Designing a minibinder for a charged site on a RES domain protein

A surface rich in charged side chains is difficult to bind, because water already suits it well. A binder must displace that water and offer the buried polar groups new partners. This site, on a RES domain protein from Deinococci, mixes arginines and glutamates with exposed loop backbone and a few aromatic and aliphatic side chains.

The target sequence: MPRLQAWRLVTRHRAETAFDGEGSFRYGNRWNHPGARVVYLASTASLAALEVLIHAESYAELPEYLAFPVTFDAELVLDPPRLPPDWRADPAPPSTKELGSRWAAEGASVLLRVPSAVVPWEHNYVLNVSHPQYRRVHVGEPRPFAFDPRLLKG

The starting minibinder, 79 residues long: MPRLRTHARALREFDRRGRRALRRVRRESPGLREALERERERQVIRMVRRMVDESGGAGAADPGDLADRLARAWRRLRR

Co-folded model of the target and the binder:
Amino acid sequence: MPRLQAWRLVTRHRAETAFDGEGSFRYGNRWNHPGARVVYLASTASLAALEVLIHAESYAELPEYLAFPVTFDAELVLDPPRLPPDWRADPAPPSTKELGSRWAAEGASVLLRVPSAVVPWEHNYVLNVSHPQYRRVHVGEPRPFAFDPRLLKG
Amino acid sequence: MPRLRTHARALREFDRRGRRALRRVRRESPGLREALERERERQVIRMVRRMVDESGGAGAADPGDLADRLARAWRRLRR
């Protein structure tokens, strides 16, 4: 069975709560309404970093991060059968929020593979941390991650 | 991003109005003060949800980290 690896990048102070799903539960995201206990992973560490950077007001103000490697069998991943035509819209559209919220509520899989709105031929994963099969997902030791200082010259 | 600064200003103004309202509530009315504080917190959460949506969602970033950045930007503007 093929194993996949993905990455979750959080600020250092959130290390102990990186996988509790509280942020998505409180605020929602592109693929879930508030109320779902999910976390998002990027398919690569570089994509994770890029998705943080697009929200930065100033690169000089980025705090220290931790990068968690996450590994799992490919069989735990569901691909959406059909993407909503407006999946990449801004603001994040109701269509993608409904798709991910239904997936989480039904417990169809522990991971859902979704395209990145930032790099649309690359993928993120939505991880349902309340799913019975969550114990089959391995969260590895986090690594300190600092953005390259040349990015901070902006 | 320009959106982060704009969101911080909106949150600052909302917070300022809320603080004024709470100062008018007498100390001897603790049940009313607590209800107003809970309503203010709910309103802050709704504003942050809207800001996350207007940013296109947090993507693979944590929405709580985005919310924290908004809160820090708001505190800097208080000066």

All structures and outcomes here are computed predictions, not measurements, and real binding may differ. Each variant is made from the best design so far, called the parent, and compared with it. Edits always refer to the binder.

Q: If we introduce E41D/D53F, should we expect the binder to improve?

A: No, expect a decline. In the parent's second helix, E41 forms a salt bridge with target R26, while D53 pairs with target K97 and makes a backbone hydrogen bond to target A92. The variant cannot be placed reliably. Shortening one acid and removing the other may undermine both bridges.

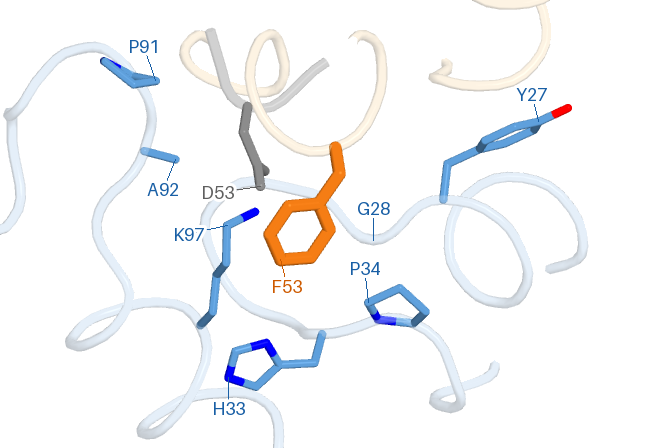
D53F near target P34, A92 and K97, with the old side chain gray, the new one orange and target residues blue. These views use one predicted model apiece and draw its polar contacts as dashes; the text goes by what most predictions agree on, which may be fewer bonds.

Q: Suppose we introduce R49Q/P63H. What happens to binding?

A: Predicted binding decreases sharply. Binder R49 hydrogen-bonds to the backbone of target R26 and lies against Y27 and P34, while binder P63 rests on target G23, Y27 and N29. The variant has no dependable pose, perhaps because both edits disturb the packing around that tyrosine.

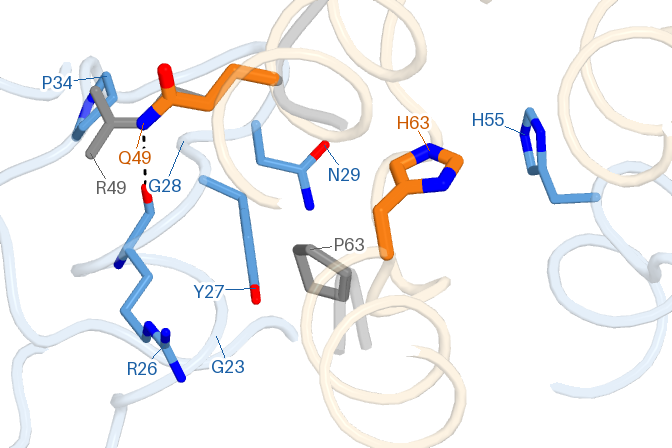
R49Q/P63H with target G23, R26, Y27, N29 and P34.

Q: Does G59D reduce how well the binder holds the target?

A: Yes, the predicted hold is reduced. G59, in the loop between the binder's second and third helices, hydrogen-bonds through its backbone to target N29. With aspartate, the placement becomes uncertain. Glycine allows backbone angles that other residues resist, and this loop may need them.

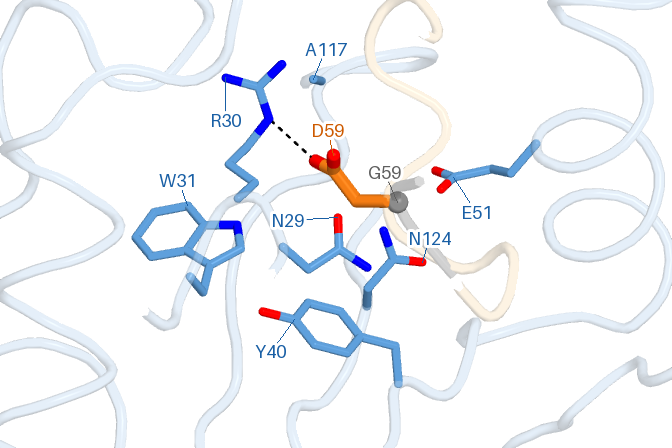
G59D among target N29, R30, W31 and E51.

Q: What is the impact of L4P/A60D on binding strength?

A: Computed binding strength decreases. Binder L4 leans on target E57, and binder A60 fits against target A42 and E51, with a backbone hydrogen bond to the latter. No trustworthy pose emerges. An acid beside E51 could be repelled, though the proline may also contribute.

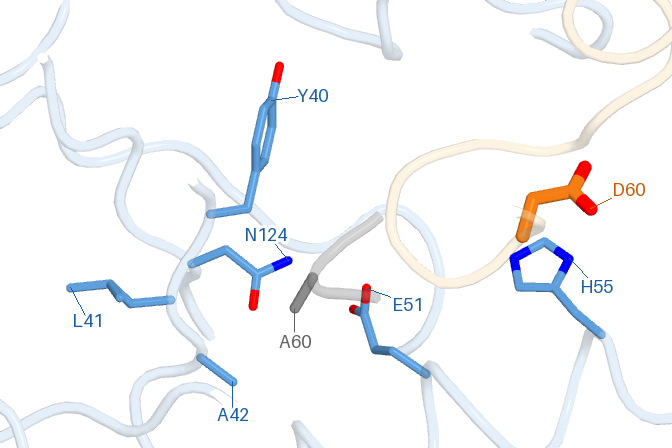
A60D laid onto the parent's pose, near target A42 and E51.

Q: Does S55H/D62Q make this a weaker binder?

A: Yes, it is predicted to be much weaker. Binder S55 only grazes target H55, but binder D62 forms a salt bridge with target R8. Neutral glutamine cannot preserve that charge pair. With two edits and an uncertain pose, the cause stays open.

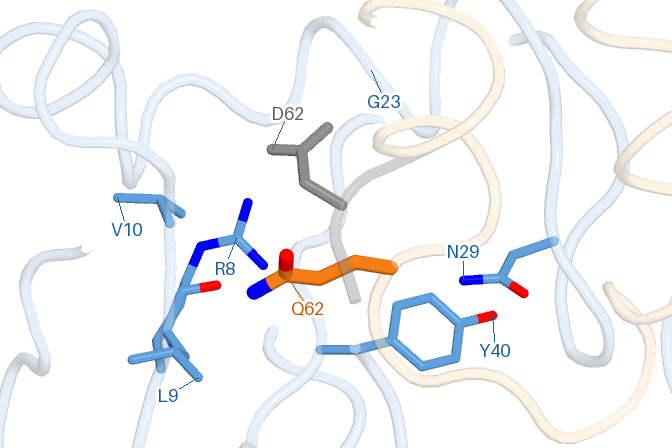
D62Q laid onto the parent's pose, near target R8, N29 and Y40.

Q: Does M51Y leave the target bound more firmly than the parent does?

A: Yes, far more firmly in the prediction. Neither methionine nor tyrosine at this second-helix position touches the target steadily, and binder M1 loses its packing against target I54. The contacts do not explain the gain. M51Y is carried forward in the new parent.

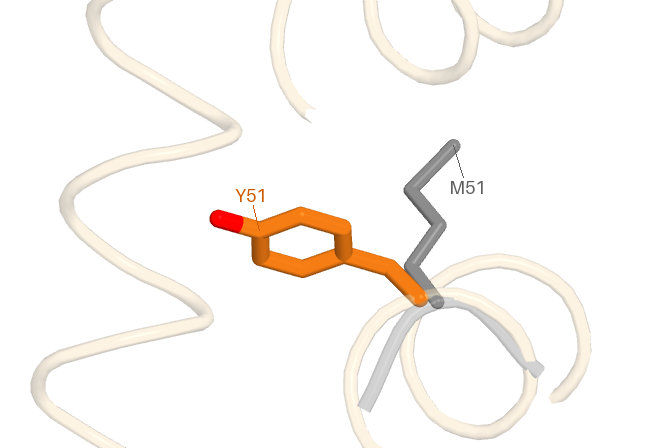
M51Y, with no target residue close enough to draw.

Q: Should we expect an improvement from G18A/D53E?

A: No, expect a decline. Position 18, in the binder's first helix, has no steady target contact either way. E53 keeps the charge but only brushes the target, losing the K97 bridge and A92 hydrogen bond. Binder D65 also loses its bond to the backbone of target T11. Side-chain length may matter at position 53 as well as charge.

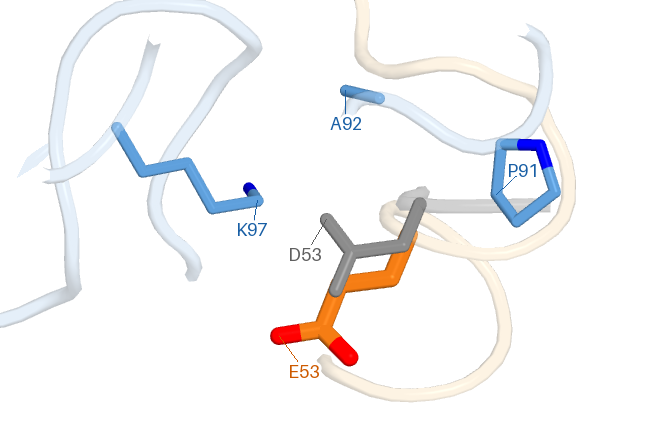
D53E beside target P91, A92 and K97.

Q: What happens to binding with V52M?

A: Predicted binding decreases. Valine lightly touches target Y27 and G28, whereas methionine settles against Y27. Binder G57 gains a hydrogen bond to target H55 and binder D62 a bridge to target R14, but the backbone bond from binder D53 to target A92 disappears. The longer side chain may shift the end of the helix.

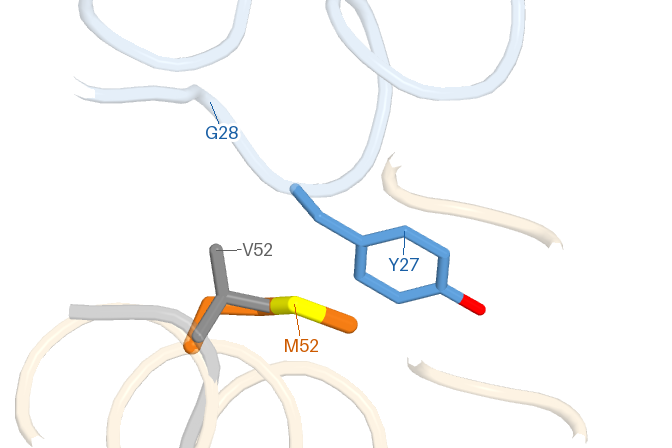
V52M beside target Y27 and G28.

Q: Does L4N/E54M loosen the binder's hold?

A: Yes, the modelled hold is greatly reduced. Binder L4 only skims target E57 and E61, and binder E54 skims target P91, yet the variant has no reliable placement. Such light contacts do not account for so large a loss.

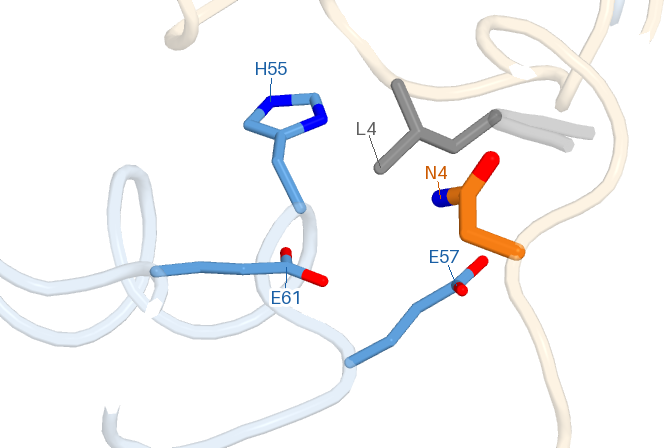
L4N laid onto the parent's pose, near target H55, E57 and E61.

Q: How does G59Q/G64D affect binding strength?

A: Predicted strength falls steeply. Q59 gives up the bond to target N29 and reaches R30, W31, E51, P115 and S116. D64 trades a backbone bond to target R14 for a salt bridge. Meanwhile, binder A58 loses target N29 and binder A61 loses target V52, suggesting that the new contacts come at the expense of the loop's fit.

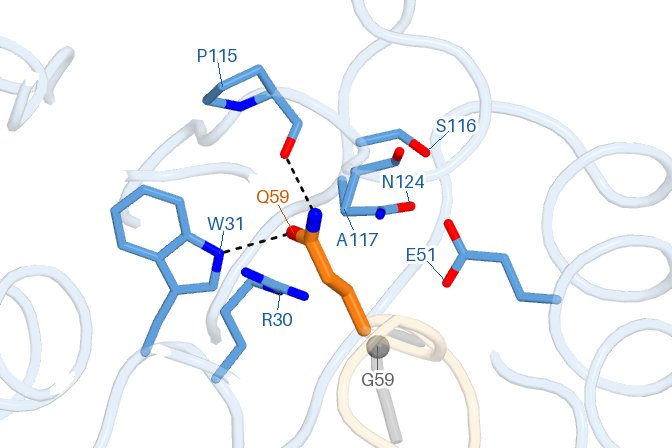
G59Q among target R30, W31, E51, P115 and S116.

Q: Is the binder weaker with R9E?

A: Yes, it is predicted to be weaker. Neither residue at this first-helix position contacts the target steadily, and binder G57 gains a backbone bond to target H55. The edit reverses a charge, but the contacts offer no explanation for the decline.

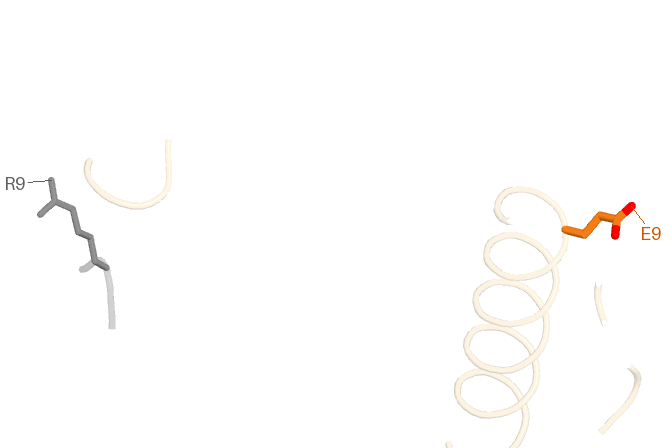
R9E with the old binder laid onto the new pose and no target residue close enough to draw.

Q: Is the target held more firmly with D53Y/E54S?

A: No, far less firmly by prediction. Y53 hydrogen-bonds to target H33 and lies against P34 and K97, replacing aspartate's salt bridge and backbone bond. S54 still just grazes target P91, and binder R49 loses its contact with target P34. The ring may be a poor substitute for a compact acid.

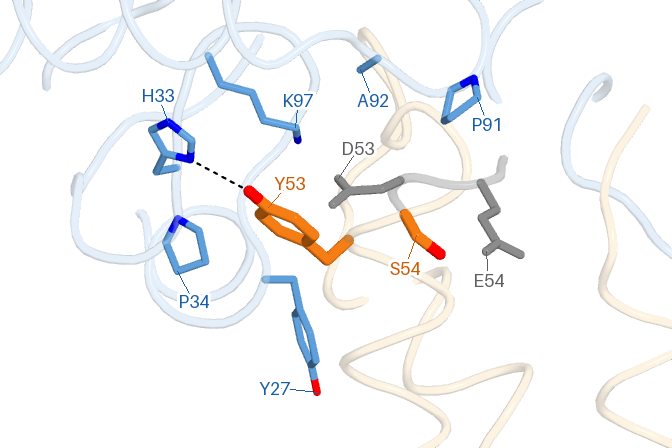
D53Y/E54S with target H33, P34, P91 and K97.

Q: If we introduce R49L/A60N, should the binder improve?

A: No, expect a large decline. L49 keeps the packing against target Y27 and P34 but cannot make arginine's hydrogen bond to target R26. N60 adds bonds to target L41, A42, E51 and N124. Burying its amide may cost more than those bonds return, or the missing arginine may be responsible.

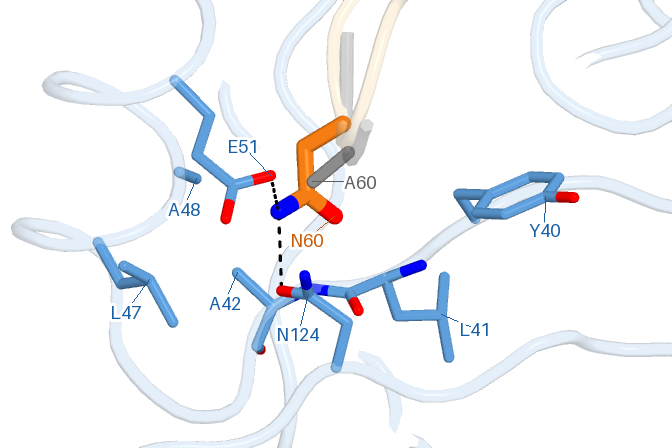
A60N among target L41, A42, E51 and N124.

Q: Suppose we introduce L4P alone. What happens to binding?

A: Computed binding decreases. Proline loses leucine's light touch on target E57 and E61. Binder T6 picks up target H55 and E57, but the third helix loses contacts with target N29, R14 and T11. Stiffening the N-terminal loop may alter how the whole binder sits.

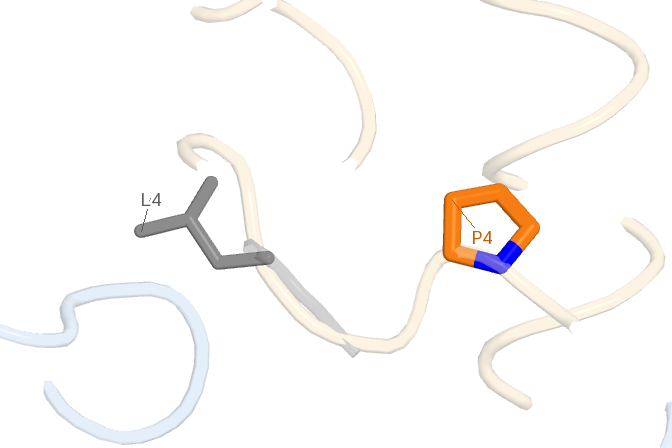
L4P with the old binder laid onto the new pose and no target residue within drawing range.

Q: Does G59K/D65P reduce the hold on the target?

A: Yes, the expected hold is much reduced, and no pose can be trusted. Lysine replaces the glycine that bonds to target N29. Proline removes the acid that engages target T11 and R14, and could also distort the third helix. Either edit might do the damage.

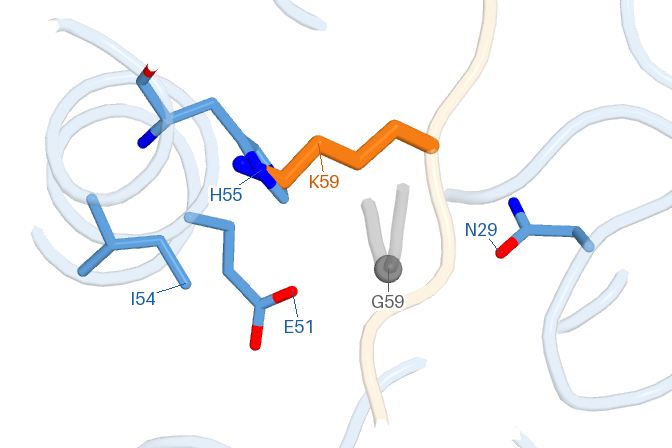
G59K laid onto the parent's pose, near target N29, E51 and H55.

Q: What does R49V/A58Y do to binding strength?

A: Predicted strength drops sharply. V49 still lies against target Y27 and P34 but lacks the bond to R26. Y58 reaches target H55, D90, A117 and V118 while giving up alanine's backbone bond to target N29. The added contacts apparently cannot make up for the lost hydrogen bonds.

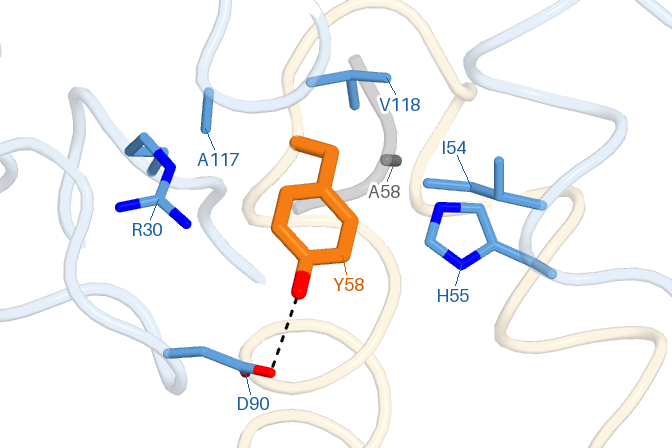
A58Y with the old binder laid onto the new pose, near target H55, D90, A117 and V118.

Q: Does G57S/G59L make a weaker binder?

A: Yes, the prediction is weaker binding. Position 57 touches the target only lightly either way. L59 nestles against target Y40 and N124, and its backbone bond moves from target N29 to E51. Binder G56, A60 and A61 each lose a contact, again suggesting a displaced loop.

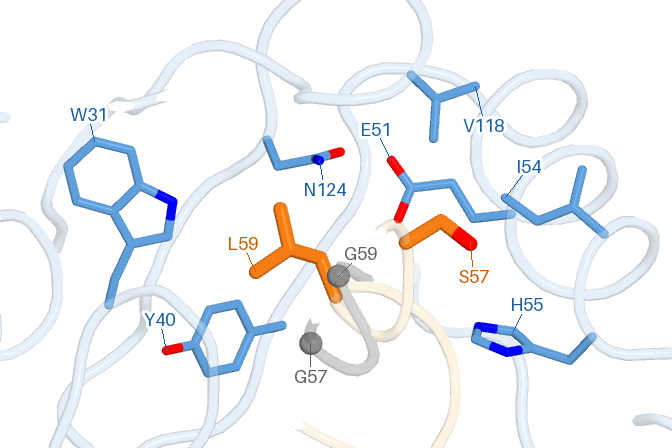
G57S/G59L with target Y40, E51, H55 and N124.

Q: Does R40M/D65E leave the target more firmly bound?

A: Yes, more firmly as modelled. Position 40, in the second helix, has no steady target contact before or after. E65 keeps the hydrogen bonds to target T11 and rests against R14 instead of forming a salt bridge. Binder E54 gains packing against target P91, while binder D68 loses its bond to target H13. These mixed changes single out neither edit, and both join M51Y in the parent.

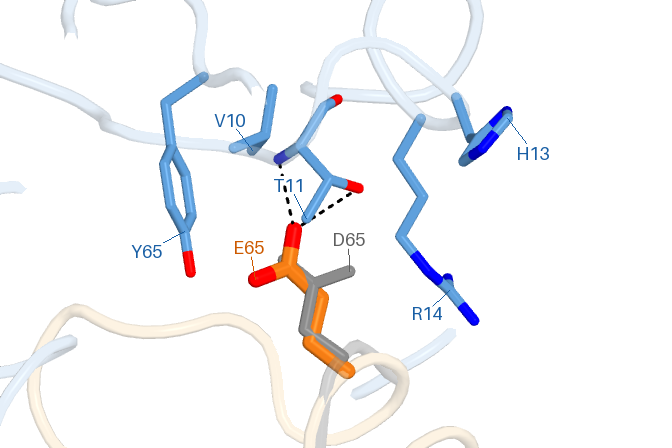
D65E beside target T11, H13 and R14.

Q: If we introduce R9E/E65D, should we expect an improvement?

A: Yes, improvement is expected. The restored D65 bridges to target R14 but loses glutamate's bonds to target T11. E9 sits near target E57, a like charge that should be unfavorable. Binder R3 gains a bridge to target D90 and binder T6 a hydrogen bond to target E57, while binder E54, A60 and P63 lose some packing. R9E alone fared worse earlier, so its effect may depend on the surrounding sequence. Both edits are kept.

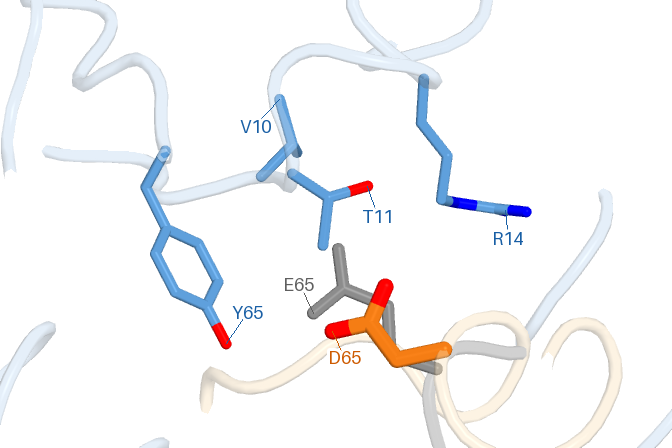
E65D beside target V10, T11, R14 and Y65.

This last variant is the best overall. It differs from the start by R9E/R40M/M51Y and is predicted to bind far better, with a confidently modelled interface. Only R40M separates it from the earlier R9E variant, so methionine appears to help in that background despite making no steady target contact.

The final sequence: MPRLRTHAEALREFDRRGRRALRRVRRESPGLREALEREMERQVIRMVRRYVDESGGAGAADPGDLADRLARAWRRLRR

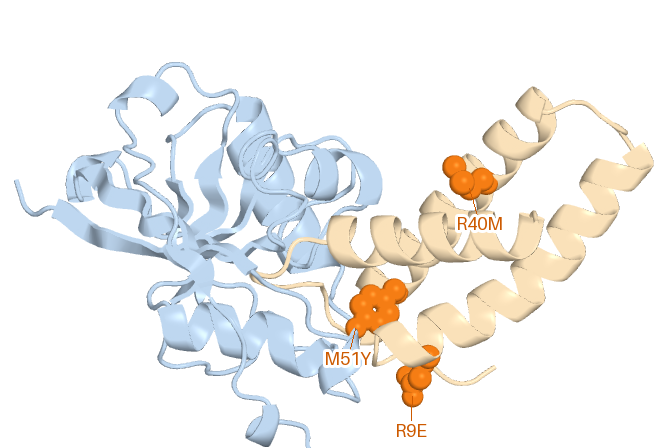
The final complex, with the target pale blue, the binder pale orange and side chains that differ from the start as orange spheres.

The predictions favor a loop of small residues at the center of the interface. Binder G56, A58, G59 and A60 offer backbone hydrogen bonds to target R30, N29 and E51, while binder A61 rests on target V52. Every variant that enlarges position 58, 59 or 60 fares worse, even when it adds contacts, although only G59D is tested alone.

Around that loop, they favor acids facing the target's basic residues: binder E41 for R26, D53 for K97, D62 for R8 and R14, and D65 and D68 for R14. Binder arginines at 3, 5, 12 and 69 meet target D90, E57 and E61 in turn. Target Y27 is covered by binder I45, V48, P63 and A67, along with R49, whose arginine supplies both packing and a hydrogen bond. Tyrosine at binder position 51 gives the clearest single gain, and in the final model it lies against target H55 and hydrogen-bonds to it.

The predictions argue against proline at binder position 4, methionine at 52 and added bulk in the central loop. Replacing R49 or D53 also looks unwise, though that evidence comes only from paired edits.